The target is a protein of the nuclear transport factor 2 family, from Actinomycetes; members of this family typically fold as a curved sheet wrapped around helices. The binder is a small helical protein of 67 residues. What follows is prediction throughout: the structures and the binding outcomes alike are computed, and nothing here has been measured.

Target sequence: MLERDLETEDLARAAVERLRVTEVMTAYGLACDERDGTTLEQLFHPDATASYDVDGDLVGGPAIARWVPGATAHLRWQQHSLRPMRVEVAGDHATAVAYLTSHQVSFDEPGVTMMMNSRYDMELQCVDGAWRIRSLRLVVGTIEHRPVTLGSLVPDHRTEATHV

Starting binder sequence: SDDDEKYIQFMRFMWKLYRRLWELSQELQAARASGDGPELARRIAAEIEALKAFMKESVKEFLEEMA

Modelled complex:
Amino acid sequence: MLERDLETEDLARAAVERLRVTEVMTAYGLACDERDGTTLEQLFHPDATASYDVDGDLVGGPAIARWVPGATAHLRWQQHSLRPMRVEVAGDHATAVAYLTSHQVSFDEPGVTMMMNSRYDMELQCVDGAWRIRSLRLVVGTIEHRPVTLGSLVPDHRTEATHV
Amino acid sequence: SDDDEKYIQFMRFMWKLYRRLWELSQELQAARASGDGPELARRIAAEIEALKAFMKESVKEFLEEMA
């Protein structure tokens, strides 16, 4: 195998691993929005930690996967518009940064969104070929409360959260 | 489902605290902009920090009860 071919394979492998980490990051945002505890537990390392600012500090992937769907049970609508900004992979470890805009609209006040602009700082570990979040830290930058009209297809009743 | 109802009630409580935190932040901005003196701004900032600590402790206590 030529030396140039080995360098090309190394660059491709690095790019694939950055993409795989990015996919875990965006899968987290969607799993939050769907209150998908089963997917959340798969995305976290069993020993993971998460710091959610005033929404608590958690230890253990199972605990995080139970808390996140529960902590959004009062919401009629939520969305995490997550943008990965930096992903750095070194062997089986990664660090990542994402900025996000999120909206939270409660059942009690369906005409108001709590809009947050935030950052996630993440550490990930590759275990048996799968990247898992080892630590997650939420940094809330700005909060606004704004009037909204919910779309007609947004359910007016609670949907069941998914649990492991 | 009993657990789901407990989470909903707790998060309704937390939602009100989020609203209060936002209101205090607006009051702090107003106090600084108006020149009402540094003592008022300092008192509001301290209340914001106390509320944040109370919210974190409330989540911790809730999780212990649910365990």
């Amino acid at each position: 195998m030529l030396e140039r071919d080995l360098e090309t394979e190394d660059l491709a492998r690095a790019a694939v691993e950055r993409l795989r980490v990015t996919e875990v990051m965006t899968a987290y945002g969607l799993a939050c929005d769907e209150r998908d505890g089963t997917t959340l537990e798969q995305l976290f390392h069993p020993d993971a930690t998460a710091s959610y600012d005033v929404d608590g500090d958690l230890v253990g992937g199972p605990a995080i996967a139970r808390w996140v769907p529960g902590a959004t049970a009062h919401l009629r609508w939520q969305q995490h518009s997550l943008r990965p900004m930096r992903v750095e992979v070194a062997g089986d470890h990664a660090t990542a940064v994402a900025y996000l805009t999120s909206h939270q609209v409660s059942f009690d006040e369906p005409g108001v969104t709590m809009m947050m602009n935030s950052r996630y700082d993440m550490e990930l570990q590759c275990v048996d070929g799968a990247w898992r979040i080892r630590s997650l830290r939420l940094v809330v930058g700005t909060i606004e409360h704004r009037p909204v009209t919910l779309g007609s297809l947004v359910p007016d009743h609670r949907t069941e959260a998914t649990h492991v | 489902s009993d657990d789901d109802e407990k989470y909903i009630q707790f998060m309704r409580f937390m939602w009100k605290l989020y609203r209060r935190l936002w209101e205090l932040s607006q009051e702090l901005q107003a106090a600084r902009a108006s020149g009402d003196g540094p003592e008022l701004a300092r008192r509001i900032a301290a209340e914001i920090e106390a509320l944040k600590a109370f919210m974190k402790e409330s989540v911790k206590e809730f999780l212990e009860e649910m365990a």

The site on the target is mixed in character. Its strands and loops carry acids, namely Asp53, Asp55, Asp57, Asp108 and Glu109. Among them lie greasy residues such as Val54, Leu58, Met114 and Ile143, while a helix adds Arg66, Trp67, Gly70 and Ala71. His74, His145 and Arg158 complete the surface.

The starting binder meets this site with two helices. On helix 1, Asp3, Arg12 and Arg19 form salt bridges with target residues Arg66, Asp108 and Glu109, and Tyr7, Ile8, Met11, Trp15, Tyr18 and Trp22 lie between or beside them. On helix 2, Lys52, Met55 and Lys56 cover target Val54, and Val59, Phe62 and Leu63 gather around target Trp67. The starting design is the first current lead.

Trial 1 makes the mutation Arg19Gln on helix 1. Against the current lead, it is predicted to leave the binder a plainly poorer binder, so the lead stays as it was. Arg19 forms a salt bridge with target Glu109; Gln19 has only a light touch on target His145. A likely reason is charge: glutamine is neutral and cannot replace arginine's ionic attraction to an acid.

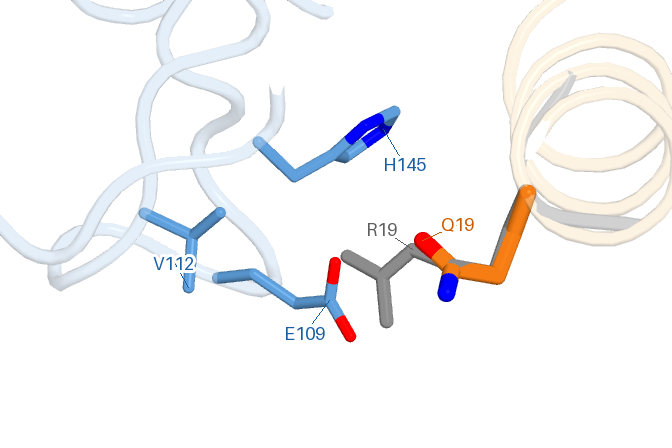
Arg19Gln, with the old side chain in gray, the new one in orange and target residues Glu109, Val112 and His145 in blue. The close-ups each come from a single predicted structure, whose polar contacts are dashed; only those that persist from model to model count as bonds in the text.

Trial 2 makes the mutation Tyr18Arg on helix 1. The variant is annotated as affinity-enhancing, a plain predicted gain, and it becomes the current lead. Tyr18 rests against target Val54, Asp55, Met114 and Ile143 and hydrogen-bonds to Asp55. Arg18 gives up much of that contact, keeping Met114, but forms a salt bridge with Asp55. Elsewhere, Arg19 gains a hydrogen bond to target His145, and Trp22 gains one to the backbone of target Ile143. The positive charge facing Asp55 probably helps, though the neighbors' new bonds may contribute too.

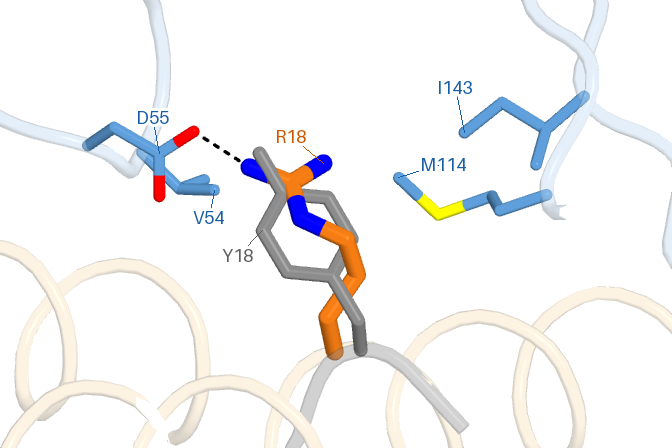
Tyr18Arg beside target residues Val54, Asp55, Met114 and Ile143.

Trial 3 makes the mutation Arg18Lys, at the same position. With it, the predicted association of this binder with the target plainly seems to improve, and the lysine variant is the new current lead. Lys18 keeps the salt bridge with target Asp55 but loses the contact with Met114. Both side chains are positively charged, so charge cannot separate them, and the contacts alone do not explain the gain.

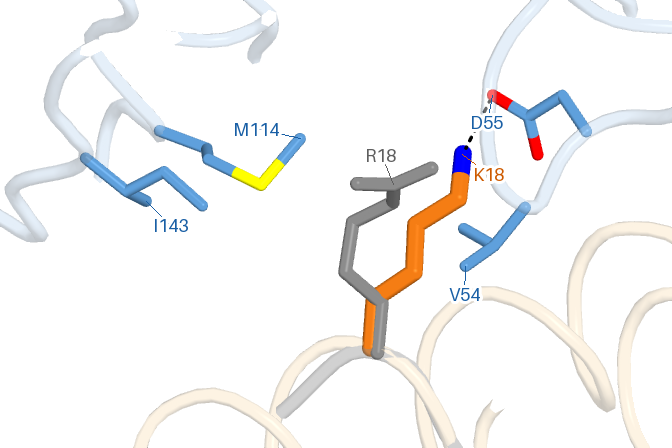
Arg18Lys beside target residues Val54, Asp55, Met114 and Ile143.

Trial 4 makes the mutation Trp15Phe in the middle of helix 1. Per the model, it probably leaves recognition of the target intact, and the lead is kept. Trp15 lies against target His74, Leu75, Gln104, Ser106 and Met114 and hydrogen-bonds to Glu109. Phe15 keeps every one of those packing contacts and loses only the hydrogen bond. Meanwhile Met11 reaches target Trp67 and Lys18 reaches Val54. The retained aromatic surface may account for the level result.

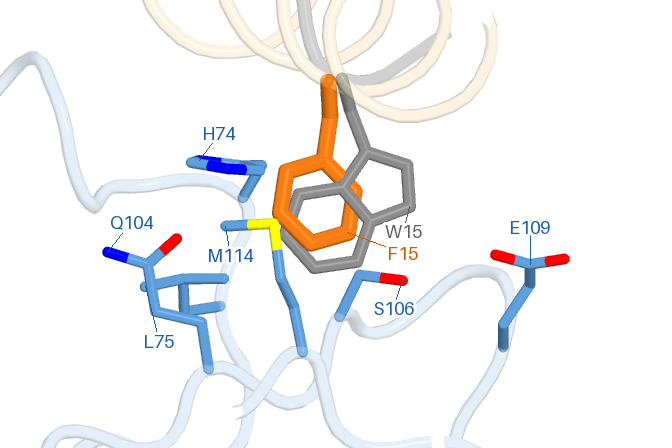
Trp15Phe beside target residues His74, Leu75, Gln104, Ser106, Glu109 and Met114.

Trial 5 makes the mutation Asp3Glu near the start of helix 1. Against the current lead, it is predicted to leave an essentially unchanged binder, and the lead is kept. Asp3 forms a salt bridge with target Arg66, and so does Glu3. The two acids carry the same charge and differ by one carbon in length, which fits the similar outcome.

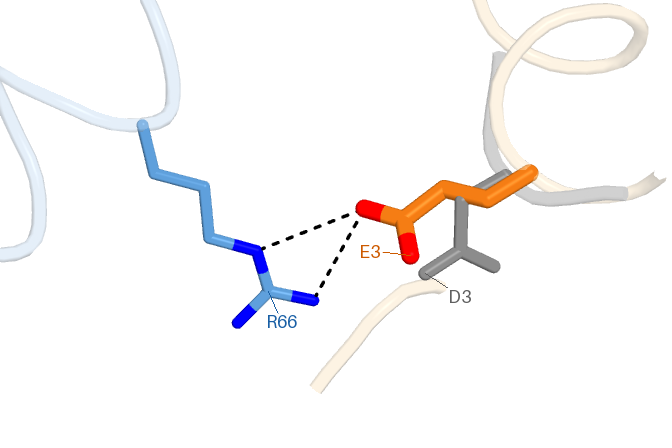
Asp3Glu beside target residue Arg66.

Trial 6 makes the mutation Asp3Ile, a greater change at that position. The variant is annotated as affinity-preserving, again a prediction of no real difference, and the lead is kept. The salt bridge between Asp3 and target Arg66 disappears, and Ile3 finds no lasting contact with the target in its place. Since losing the charge costs nothing noticeable, this salt bridge probably contributes little to the predicted binding.

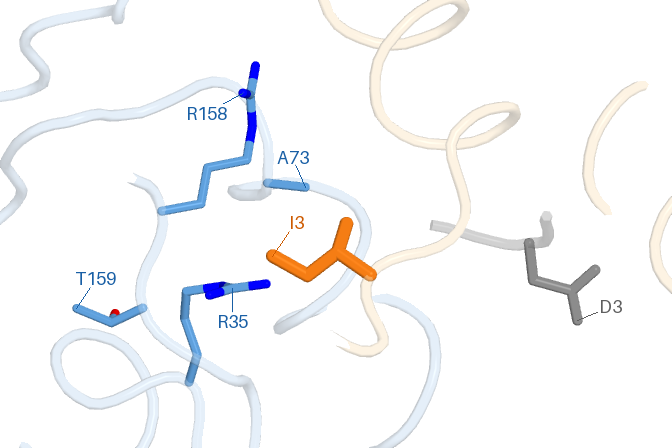
Asp3Ile, with the old binder laid onto the new pose, beside target residues Arg35, Ala73, Arg158 and Thr159.

Trial 7 makes the mutation Ile8Met on helix 1. With it, the predicted association of binder and target seems to hold at about the same level, and the lead is kept. Ile8 rests against target Ala73 and Arg158. The longer Met8 touches both and adds His74 and Phe107. One greasy side chain replaces another here, and the extra contacts bring no clear predicted benefit.

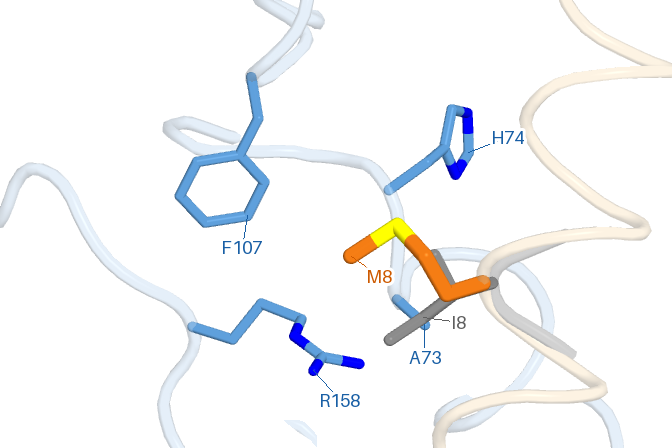
Ile8Met beside target residues Ala73, His74, Phe107 and Arg158.

Trial 8 makes the mutation Met11Leu, one helical turn before Trp15. Per the model, it probably impairs recognition of the target, and by a large margin, so the lead is kept. Met11 lies against target Ala71 and His74. For Leu11 the model settles on no reliable placement of the binder, so its contacts cannot be read. Both side chains are greasy and of similar size, and nothing in the available contacts explains so large a drop.

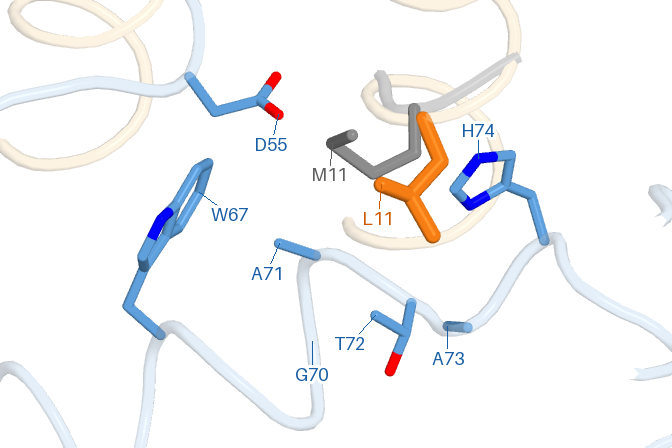
Met11Leu, with the variant laid onto the earlier design's pose, beside target residues Asp55, Trp67, Gly70, Ala71, Thr72, Ala73 and His74.

Trial 9 makes the mutation Tyr7Lys on helix 1. Against the current lead, it is predicted to leave the binder a plainly poorer binder, and the lead is kept. Tyr7 rests against target Trp67 and Gly70. Lys7 manages only slight contact with Arg66, Gly70 and His163. The probable cost is the loss of an aromatic ring beside the target's tryptophan, for which a charged, flexible chain is a weak substitute.

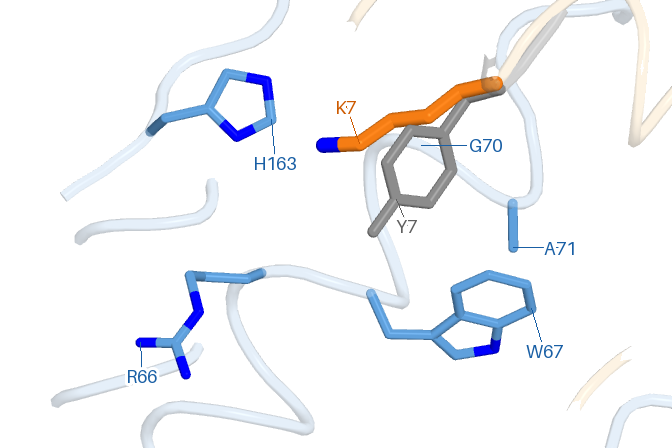
Tyr7Lys beside target residues Arg66, Trp67, Gly70, Ala71 and His163.

Trial 10 makes the mutation Arg19Gln again, now in a lead that carries Lys18. The variant is annotated as affinity-lowering, a plain predicted loss, and the lead is kept. In this lead Arg19 forms a salt bridge with target Glu109 and both hydrogen-bonds to and lies against His145. Gln19 keeps only the hydrogen bond to His145, and Trp22 loses its own to the backbone of Ile143. As in the first trial, the missing positive charge opposite Glu109 is the likeliest reason.

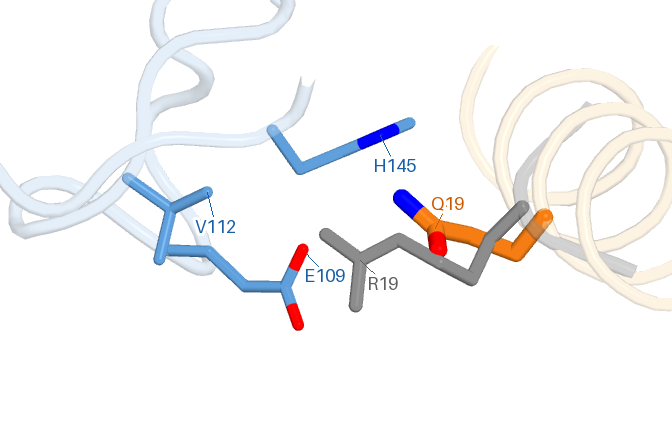
Arg19Gln in the lead carrying Lys18, beside target residues Glu109, Val112 and His145.

Trial 11 makes the mutation Met11Gly on helix 1. With it, the predicted association of binder and target plainly seems to improve, and this variant becomes the current lead. Met11's contacts with target Ala71 and His74 shrink to a faint touch on His74, while Lys18 regains contact with Met114. Glycine has no side chain and usually loosens a helix, so the gain is not an obvious one. It suggests that a side chain is not needed here, but it does not explain why leucine fares so badly.

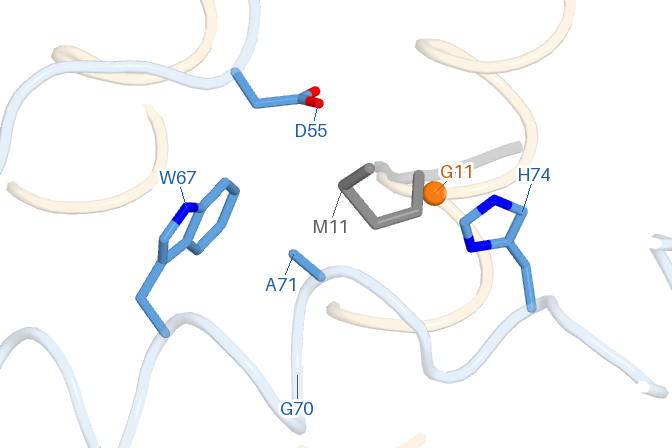
Met11Gly beside target residues Asp55, Trp67, Gly70, Ala71 and His74.

Trial 12 makes the mutation Val59Asn on helix 2. Per the model, it probably impairs recognition of the target severely, and the lead is kept. Val59 lies against target Asp55, Gly56 and Trp67. Asn59 stays against Asp55 and gains hydrogen bonds to that residue's backbone and to Trp67. Yet Phe10 and Phe62 both lose their contact with Trp67, and Lys56 loses its salt bridge with Asp57. A polar amide probably suits this greasy pocket poorly, new hydrogen bonds notwithstanding.

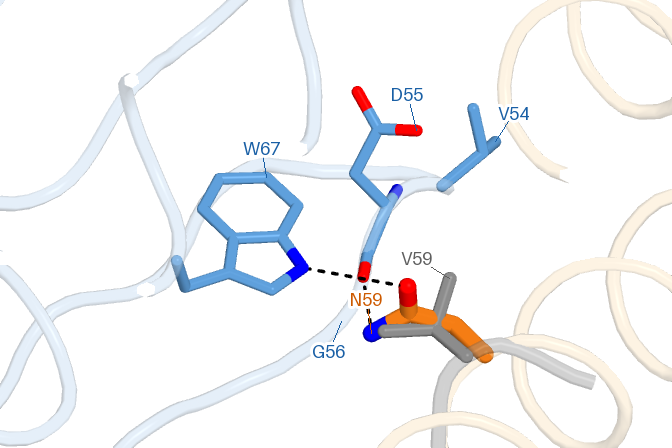
Val59Asn beside target residues Val54, Asp55, Gly56 and Trp67.

Trial 13 makes the mutation Leu63Ile, one turn further along helix 2. Against the current lead, it is predicted to leave an essentially unchanged binder, and the lead is kept. Leu63 rests against target Leu58 and Trp67, and Ile63 does the same. The two side chains are equally greasy and have the same number of atoms, which fits the even result.

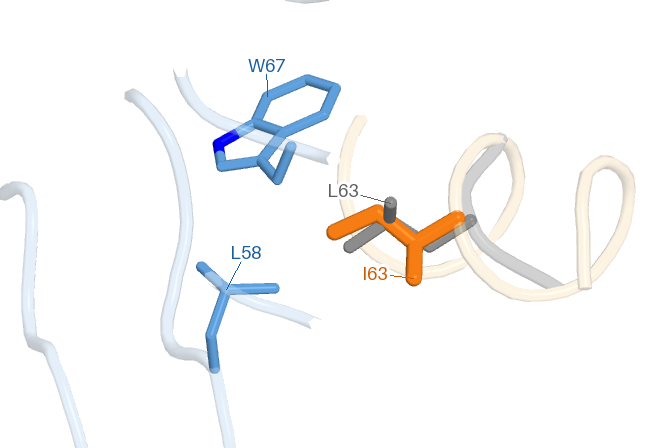
Leu63Ile beside target residues Leu58 and Trp67.

Trial 14 makes the mutation Phe62Tyr on helix 2. The variant is annotated as strongly affinity-lowering, by prediction, and the lead is kept. Phe62 lies against target Trp67, and Tyr62 still does. The changes appear elsewhere: Tyr7 leaves Trp67 for His163, Lys18 loses Met114 and Lys56 loses its salt bridge with Asp57, while Leu21 gains Val54. The only chemical difference is a hydroxyl group, so its polarity in a greasy setting is the probable trouble.

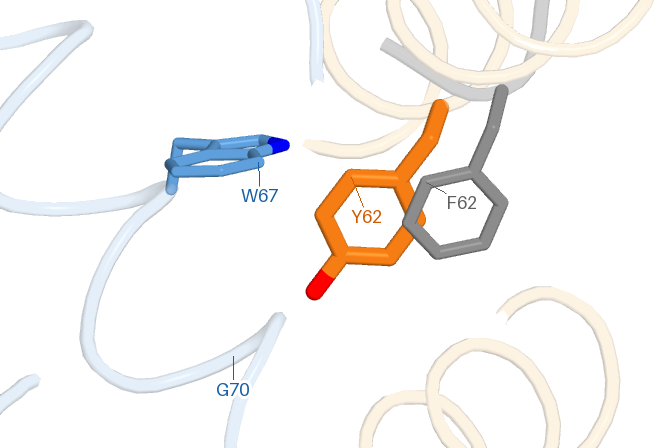
Phe62Tyr beside target residues Trp67 and Gly70.

Trial 15 makes the mutation Ile8Leu on helix 1. With it, the predicted association of binder and target seems to hold at about the same level, and the lead is kept. Ile8 touches target Ala73 and Arg158, whereas Leu8 rests against His74 instead. As with methionine at this position, greasy character is preserved, and the exact partners seem to matter little.

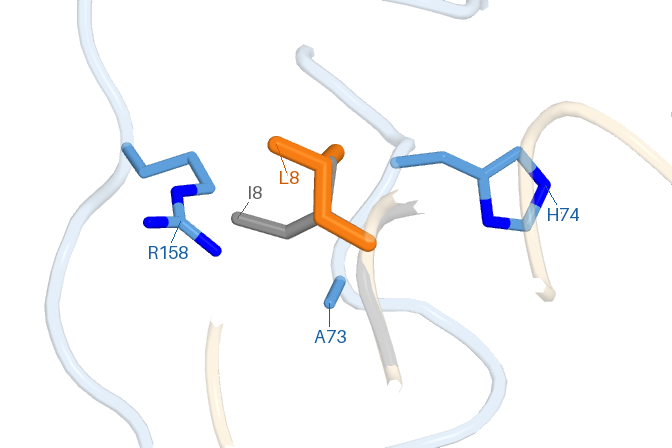
Ile8Leu beside target residues Ala73, His74 and Arg158.

Trial 16 makes the mutation Lys56Trp on helix 2. Per the model, it probably impairs recognition of the target by a large margin, and the lead is kept. Lys56 covers target Val54 and forms a salt bridge with Asp57. Trp56 touches Val54, Asp55 and Gly56 and hydrogen-bonds to the backbone of Asp55, but the salt bridge is gone. So are Tyr7's contact with Trp67, Ile8's with Arg158 and Lys18's salt bridge with Asp55. Replacing a positive charge with a bulky neutral ring among acids is the likely fault.

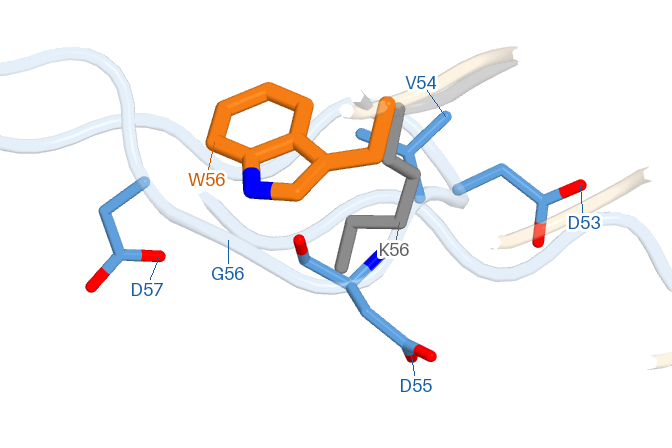
Lys56Trp beside target residues Asp53, Val54, Asp55, Gly56 and Asp57.

Trial 17 makes the mutation Lys18Asn on helix 1. Against the current lead, it is predicted to leave the binder a plainly poorer binder, and the lead is kept. Lys18 forms a salt bridge with target Asp55 and touches Met114; Asn18 has only a hydrogen bond to Asp55. Asp4 gains a hydrogen bond to His163, but Lys56 loses its salt bridge with Asp57. The loss of positive charge opposite Asp55 probably matters most.

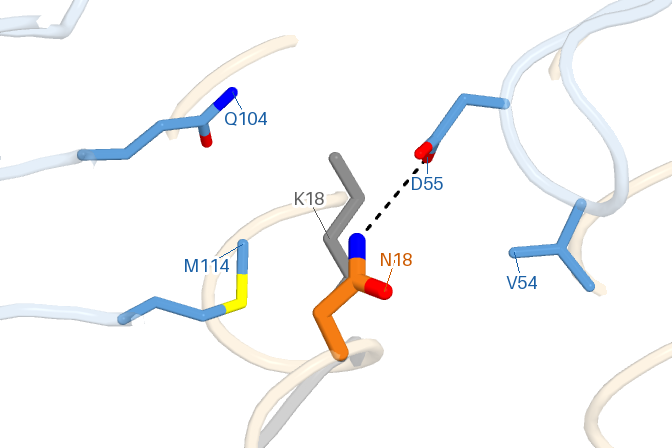
Lys18Asn beside target residues Val54, Asp55, Gln104 and Met114.

The best design overall is therefore the variant from trial 11. It differs from the starting binder by two mutations, Tyr18Lys and Met11Gly, and is predicted to bind far better than that start.

Final binder sequence: SDDDEKYIQFGRFMWKLKRRLWELSQELQAARASGDGPELARRIAAEIEALKAFMKESVKEFLEEMA

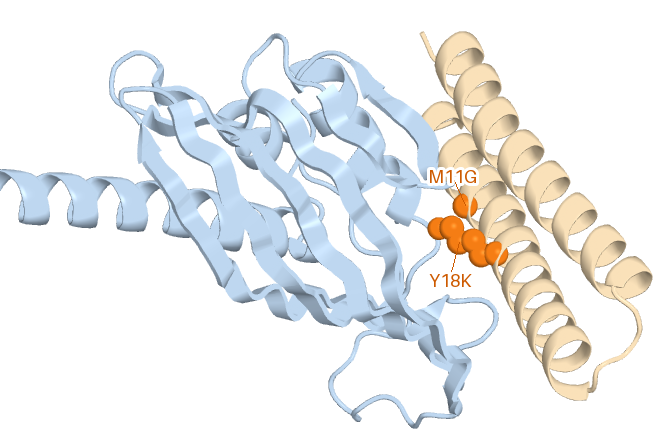
The whole final complex, with the target in pale blue, the binder in pale orange and the side chains that differ from the start as orange spheres.

Taken together, the predictions favor a binder that answers the target's acids with positive charge and its Trp67 with greasy or aromatic surface. Position 18 wants a positive side chain opposite Asp55: arginine improves on tyrosine, lysine improves on arginine, and neutral asparagine falls back. Position 19 wants arginine opposite Glu109, since glutamine loses ground in both trials. Position 56 favors lysine near Asp57 over tryptophan.

Around target Trp67, the predictions favor tyrosine at position 7 over lysine, valine at 59 over asparagine, and phenylalanine at 62 over tyrosine. Position 63 accepts leucine or isoleucine. Polar groups are best kept out of positions 59 and 62, even where they can form a hydrogen bond or keep the old contact.

Other positions are more forgiving. Position 8 takes isoleucine, methionine or leucine, position 15 takes tryptophan or phenylalanine, and position 3 tolerates even the loss of its salt bridge with Arg66. Position 11 calls for caution: glycine is favored over methionine and leucine is strongly disfavored, a pattern the contacts do not explain. The broader lesson is that counting contacts is not enough. A charge matched to its partner, or a greasy side chain kept greasy, is a better guide here than the number of residues touched.